The target is a DUF4367 domain-containing protein from Araneus ventricosus, possibly just one domain of it.

Target sequence: MDISIEKLNANNYSTWKEDDKVVLREKGSWRIITEEEKVPNKLSGIEGEEVRTYQKLLKDYNLRKDRAYSVIYLSSEKEYRLLIAGIEDPVKAWKILEDVM

Starting antibody Fv, numbered sequentially along each chain: VH: EVQLVESGGGLVQPGGSLRLSCAASGFTSSAPFMHWVRQAPGKGLEWVAYINLKNGRKSYADSVKGRFTISADTSKNTAYLQMNSLRAEDTAVYYCARNGNIYIPGFAYWGQGTLVTVSS VL: DIQMTQSPSSLSASVGDRVTITCRASQSIDILLAWYQQKPGKAPKLLIYSATTLQSGVPSRFSGSRSGTDFTLTISSLQPEDFATYYCQQYWPYPFTFGQGTKVEIK

All structures and binding outcomes here are predictions drawn from modelled interfaces, not measurements.

## Design 1: heavy-chain K54Y

Swapping K54Y in heavy-chain CDR-H2 gives a predicted loss against the starting design. A flexible, positively charged lysine becomes a neutral aromatic ring. Neither version has a dependable modelled position on the target, so no particular contact can be blamed.

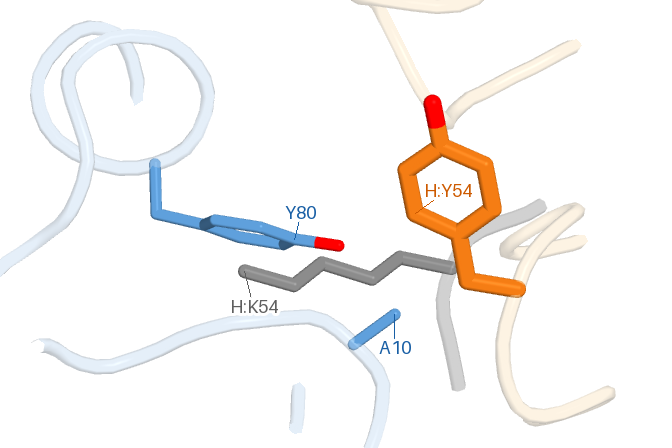
Heavy-chain K54Y with target Ala10 and Tyr80, the old binder overlaid on the new pose, showing the old side chain in gray, the new in orange and target residues in blue. The close-ups each come from a single predicted structure, whose polar contacts are dashed; the text goes by what most predictions agree on, which may be fewer bonds.

## Design 2: light-chain I29R

The light-chain swap I29R, in CDR-L1, ranks worse than the start. This position often tucks inward to support the loop, a job that might suit isoleucine better than charged arginine. The binding pose remains uncertain.

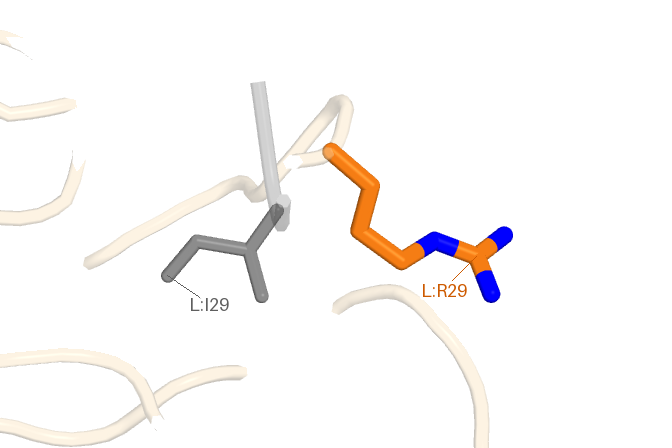
Light-chain I29R, with the old binder overlaid on the new pose and no target residue close enough to draw.

## Design 3: light-chain L32Q

L32Q, further along light-chain CDR-L1, is computed to be unfavorable. Glutamine is similar in size to leucine but ends in a polar amide. Losing hydrophobic surface may matter, though there are no reliable contacts to confirm it.

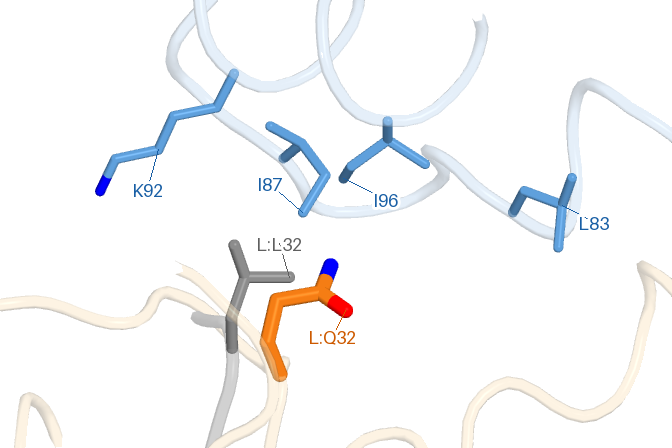
Light-chain L32Q with target Leu83, Ile87, Lys92 and Ile96.

## Design 4: light-chain D30Y

With light-chain D30Y, the modelled interaction gets weaker. A short acid in CDR-L1 gives way to a bulky ring, and the antibody still finds no convincing placement.

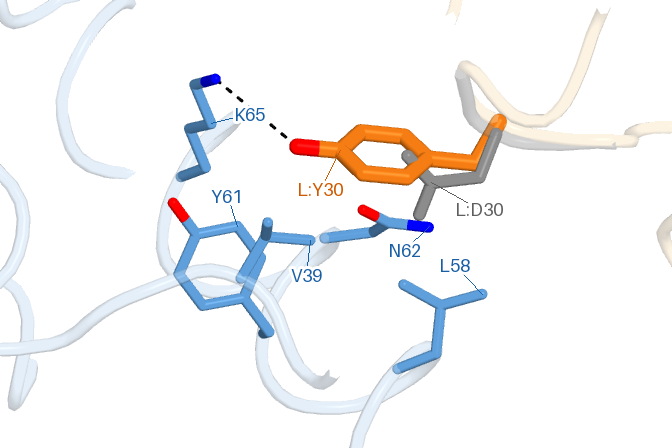
Light-chain D30Y with target Leu58, Tyr61 and Asn62, the old binder overlaid on the new pose.

## Design 5: light-chain I31N and L32M

Together, light-chain I31N and L32M are predicted to weaken binding. The first makes a hydrophobic position polar, and the second replaces a branched side chain with a flexible one. This design cannot separate their effects, and its pose is unresolved.

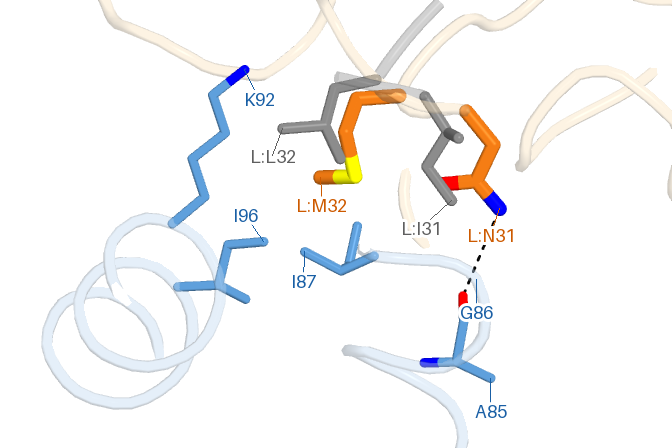
Light-chain I31N and L32M with target Gly86, Ile87, Lys92 and Ile96.

## Design 6: light-chain D30A and L32V

Pairing light-chain D30A with L32V also ranks below the start. Both swaps shorten a side chain, and one removes a charge, but the model is too uncertain to show which matters.

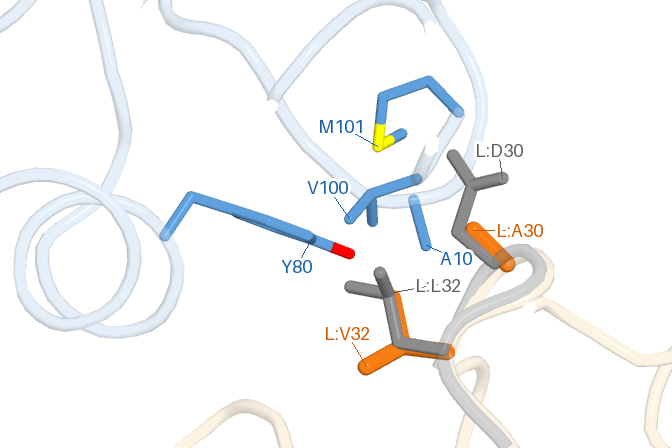
Light-chain D30A and L32V with target Tyr80, Val100 and Met101, the old binder overlaid on the new pose.

## Design 7: light-chain L32D

Light-chain L32D brings a predicted loss. Aspartate is costly to shield from water where leucine is not, a possible explanation that the unsettled pose leaves untested.

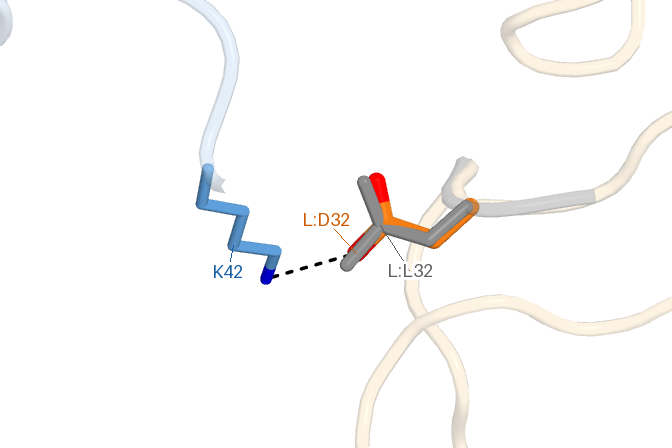
Light-chain L32D with target Lys42, the old binder overlaid on the new pose.

## Design 8: light-chain L32M

On its own, light-chain L32M is computed to be unfavorable. Methionine is still hydrophobic, so that property alone seems insufficient here. Leucine's shape may count too, although no trustworthy interface emerges.

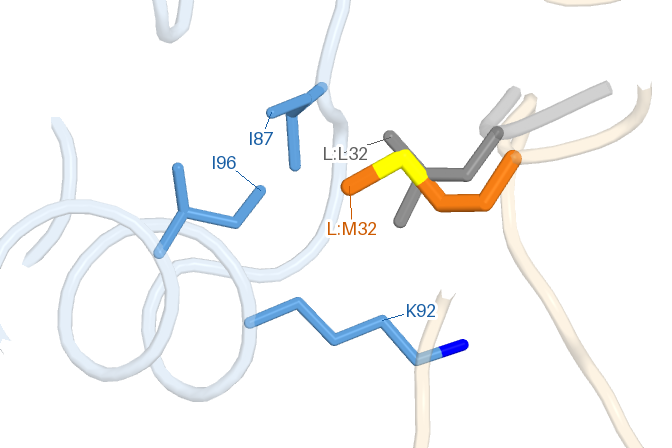
Light-chain L32M with target Ile87, Lys92 and Ile96.

## Design 9: light-chain L32R

Light-chain L32R ranks worse, again without a clear pose. Neutral polar, acidic, basic and flexible hydrophobic replacements have now each fallen behind leucine, suggesting a preference for both its shape and its nonpolar character.

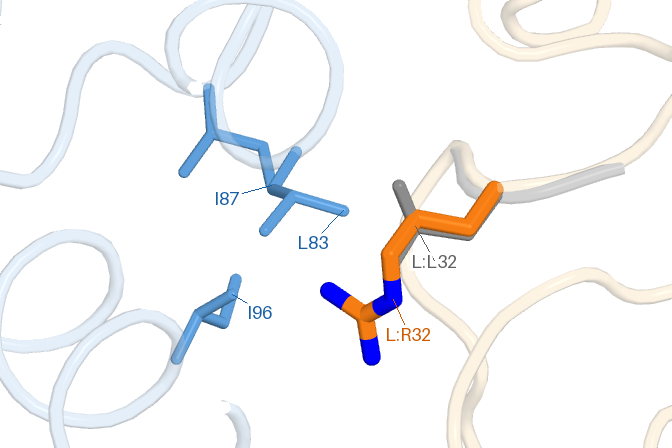
Light-chain L32R with target Leu83, Ile87 and Ile96, the old binder overlaid on the new pose.

## Design 10: light-chain D30V

The modelled interaction weakens with light-chain D30V. Like tyrosine and alanine before it, valine removes the acidic group. That common thread is only a clue, since the contacts remain undefined.

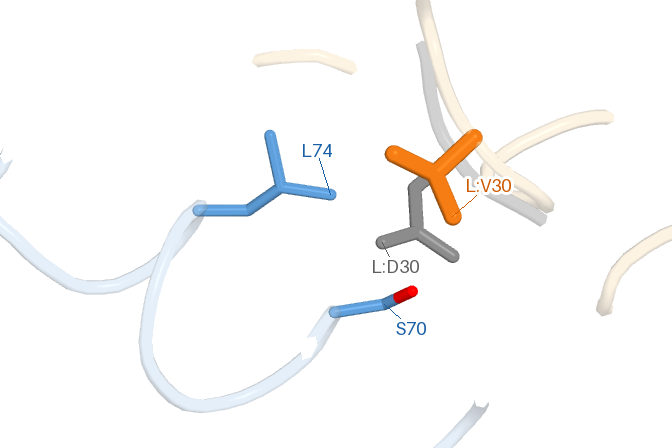
Light-chain D30V with target Ser70 and Leu74, the old binder overlaid on the new pose.

## Design 11: heavy-chain N52D and R57Y

Combining heavy-chain N52D and R57Y produces a predicted loss. CDR-H2 gains a negative charge and loses a positive one, and both swaps alter its hydrogen-bond donors. Without a settled pose, neither can be singled out.

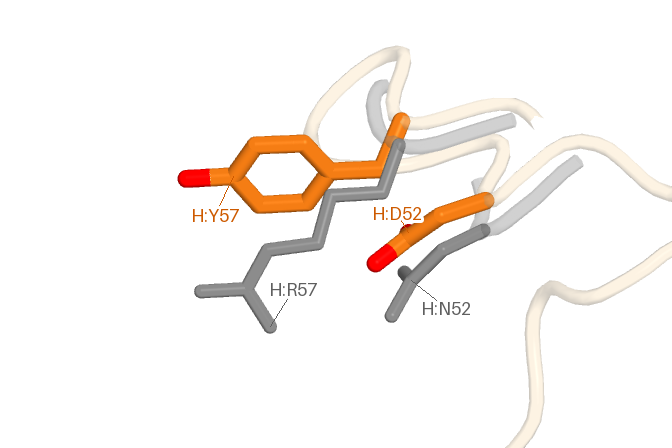
Heavy-chain N52D and R57Y, with the old binder overlaid on the new pose and no target residue close enough to draw.

## Design 12: light-chain D30G and L32H

Light-chain D30G with L32H is predicted to weaken binding. Glycine can loosen a loop, while histidine puts a polar ring in leucine's place. The placement is still ambiguous, and the start remains the best design so far.

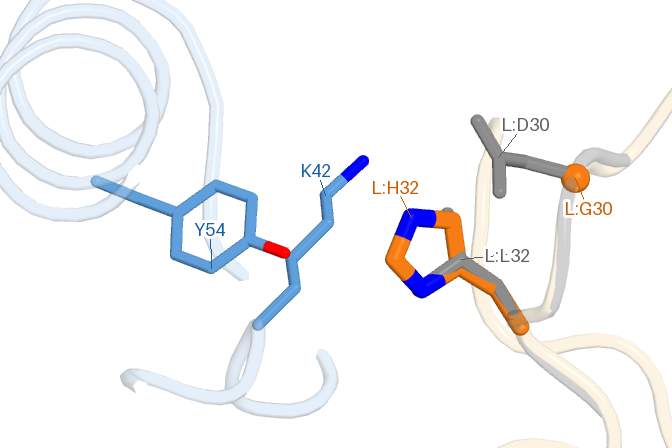
Light-chain D30G and L32H with target Lys42 and Tyr54, the old binder overlaid on the new pose.

## Design 13: heavy-chain P105L

The heavy-chain swap P105L, in CDR-H3, yields a large predicted gain. With proline there was no dependable pose. Now the model settles, and heavy-chain Leu105 rests against Leu83 in a target helix.

Leucine reaches farther than proline and frees the backbone from proline's ring. Either effect could help, but contact between two leucines suggests that burying hydrophobic surface anchors the loop. P105L is carried forward in the best design so far.

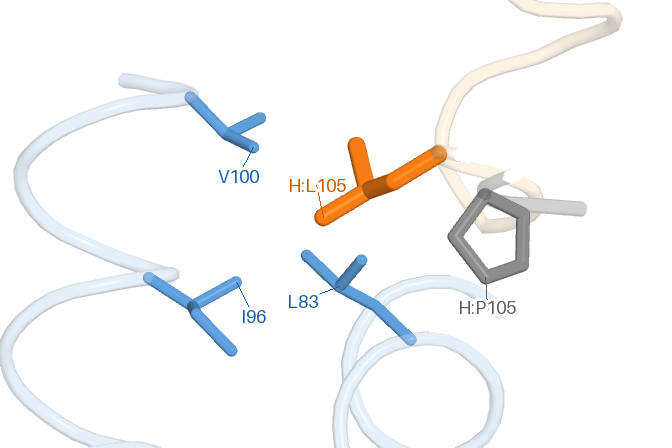
Heavy-chain P105L with target Leu83, Ile96 and Val100.

## Design 14: heavy-chain L105V

Heavy-chain L105V ranks far worse than design 13. Leucine's contact with target Leu83 can no longer be established for valine, as the whole pose becomes uncertain again.

Valine is hydrophobic and also lacks proline's ring, so those features are apparently not enough. It is one carbon shorter than leucine and branches next to the backbone. Insufficient reach would account for both proline and valine, and Leu105 stays.

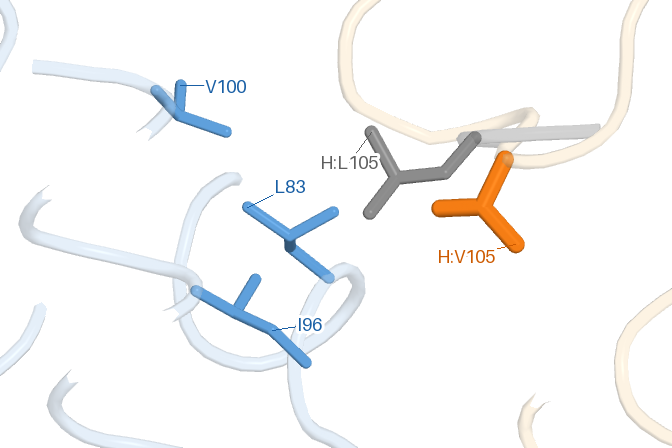
Heavy-chain L105V with target Leu83, Ile96 and Val100.

## Design 15: heavy-chain Y50H and light-chain D30E

Adding heavy-chain Y50H and light-chain D30E to design 13 is predicted to strengthen binding. At heavy-chain position 50, in CDR-H2, neither tyrosine nor histidine touches the target consistently.

Light-chain Glu30 does much of what Asp30 did: it lies against target Ile87, Glu88 and Lys92 and hydrogen-bonds to the backbone of target Glu88 and Asp89. A carboxylate suits backbone NH groups and a neighboring lysine, but there is a possible cost. Aspartate already sat near the negative charge of target Glu88, and the longer glutamate approaches that of Asp89 too.

Elsewhere, heavy-chain Tyr103 picks up target Glu79, and heavy-chain Leu105 extends to target Ile96 and Val100. Light-chain Ile31 loses target Ile87, and light-chain Arg66 loses its salt bridge to target Glu88. Both swaps are kept, though this comparison cannot divide the credit.

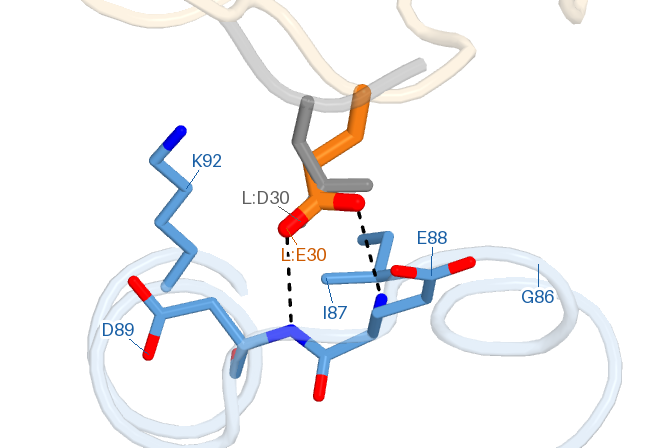
Light-chain D30E with target Ile87, Glu88, Asp89 and Lys92.

## Design 16: light-chain E30D

Reverting light-chain position 30 with E30D leaves predicted binding essentially unchanged. Aspartate keeps the same packing and backbone hydrogen bonds while easing away from the charge of target Asp89. The light-chain Ile31 and Arg66 contacts return, and the added heavy-chain Tyr103 and Leu105 contacts disappear.

These rearrangements therefore follow position 30 and seem to balance out. Because this design retains heavy-chain His50, Y50H is the likelier source of the previous gain, for reasons the contacts do not reveal. Design 15, with Glu30, remains the best design so far.

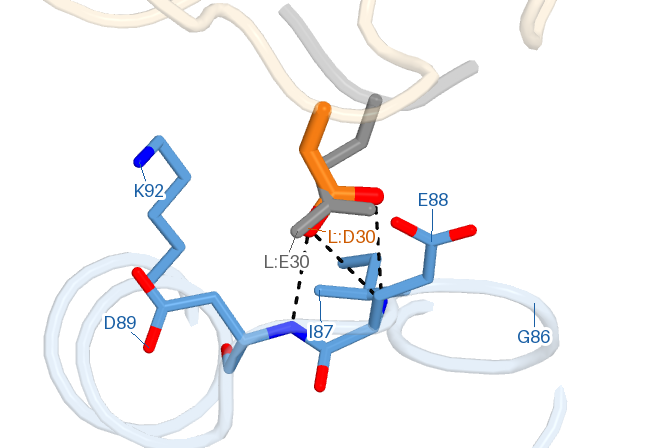
Light-chain E30D with target Ile87, Glu88, Asp89 and Lys92.

## Design 17: light-chain F96L

With F96L in light-chain CDR-L3, the modelled interaction gets stronger than in design 15. Neither phenylalanine nor leucine makes lasting contact with the target, but nearby light-chain Tyr94 now packs against target Asp99 and hydrogen-bonds to it. This position typically lies where the heavy and light chains meet, so a smaller side chain may let the loop shift and bring Tyr94 into place. The swap is kept.

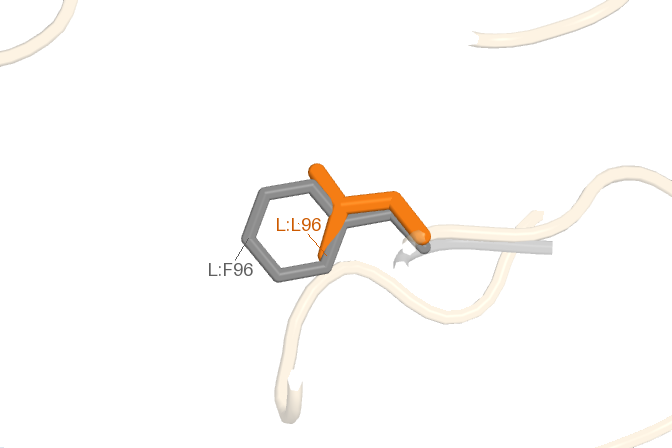
Light-chain F96L, with no target residue close enough to draw.

## What the predictions favor

Design 17 is the best overall, ranking far above the start with a confidently modelled interface. It carries heavy-chain Y50H and P105L and light-chain D30E and F96L.

Final sequence: VH: EVQLVESGGGLVQPGGSLRLSCAASGFTSSAPFMHWVRQAPGKGLEWVAHINLKNGRKSYADSVKGRFTISADTSKNTAYLQMNSLRAEDTAVYYCARNGNIYILGFAYWGQGTLVTVSS VL: DIQMTQSPSSLSASVGDRVTITCRASQSIEILLAWYQQKPGKAPKLLIYSATTLQSGVPSRFSGSRSGTDFTLTISSLQPEDFATYYCQQYWPYPLTFGQGTKVEIK

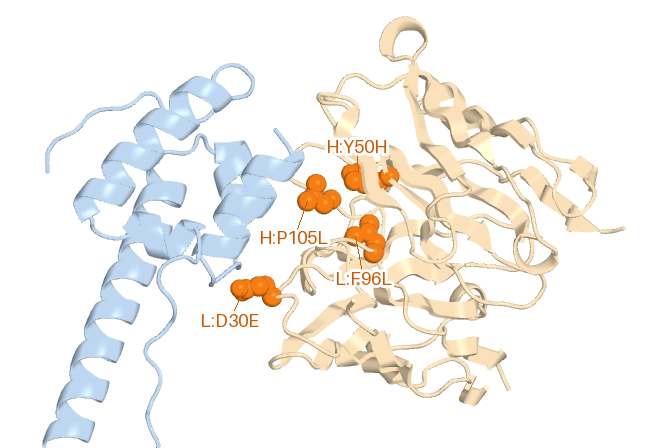
The final complex, with the target in pale blue, the binder in pale orange and side chains that differ from the start as orange spheres.

The predictions favor hydrophobic coverage of the target's helical residues Leu83, Ile96 and Val100 and its loop residue Ile87. Heavy-chain Leu105 has the clearest support, spanning target Leu83 and Val100 where proline and valine appear too short. Beside it, heavy-chain Ile102 and Tyr103 together cover target Glu79, Tyr80, Leu82, Leu83 and Val100, and heavy-chain Pro32 and Phe33 also meet Val100. Light-chain Leu32 sits against target Ile87 and Ile96, and light-chain Trp92 against Lys92, Lys95 and Ile96.

Around this patch, the model favors hydrogen-bonding side chains. Target Asp99 is served by light-chain Trp92 and Tyr94, and its backbone by heavy-chain Asn52. Heavy-chain Arg57 bonds to the backbone of target Glu98, and light-chain Ser28 to target Lys92. At light-chain position 30, either aspartate or glutamate suits the backbone of target Glu88 and Asp89, despite the like charges nearby. Away from direct contact, the smaller heavy-chain His50 and light-chain Leu96 appear helpful.

The clearest thing to avoid is shortening heavy-chain Leu105. The predictions also discourage replacing light-chain Leu32, removing the acid at light-chain position 30, and making light-chain I29R or the tested swaps at heavy-chain positions 52, 54 and 57. Those warnings are less certain, because they come from designs with no reliable pose and several involve paired swaps.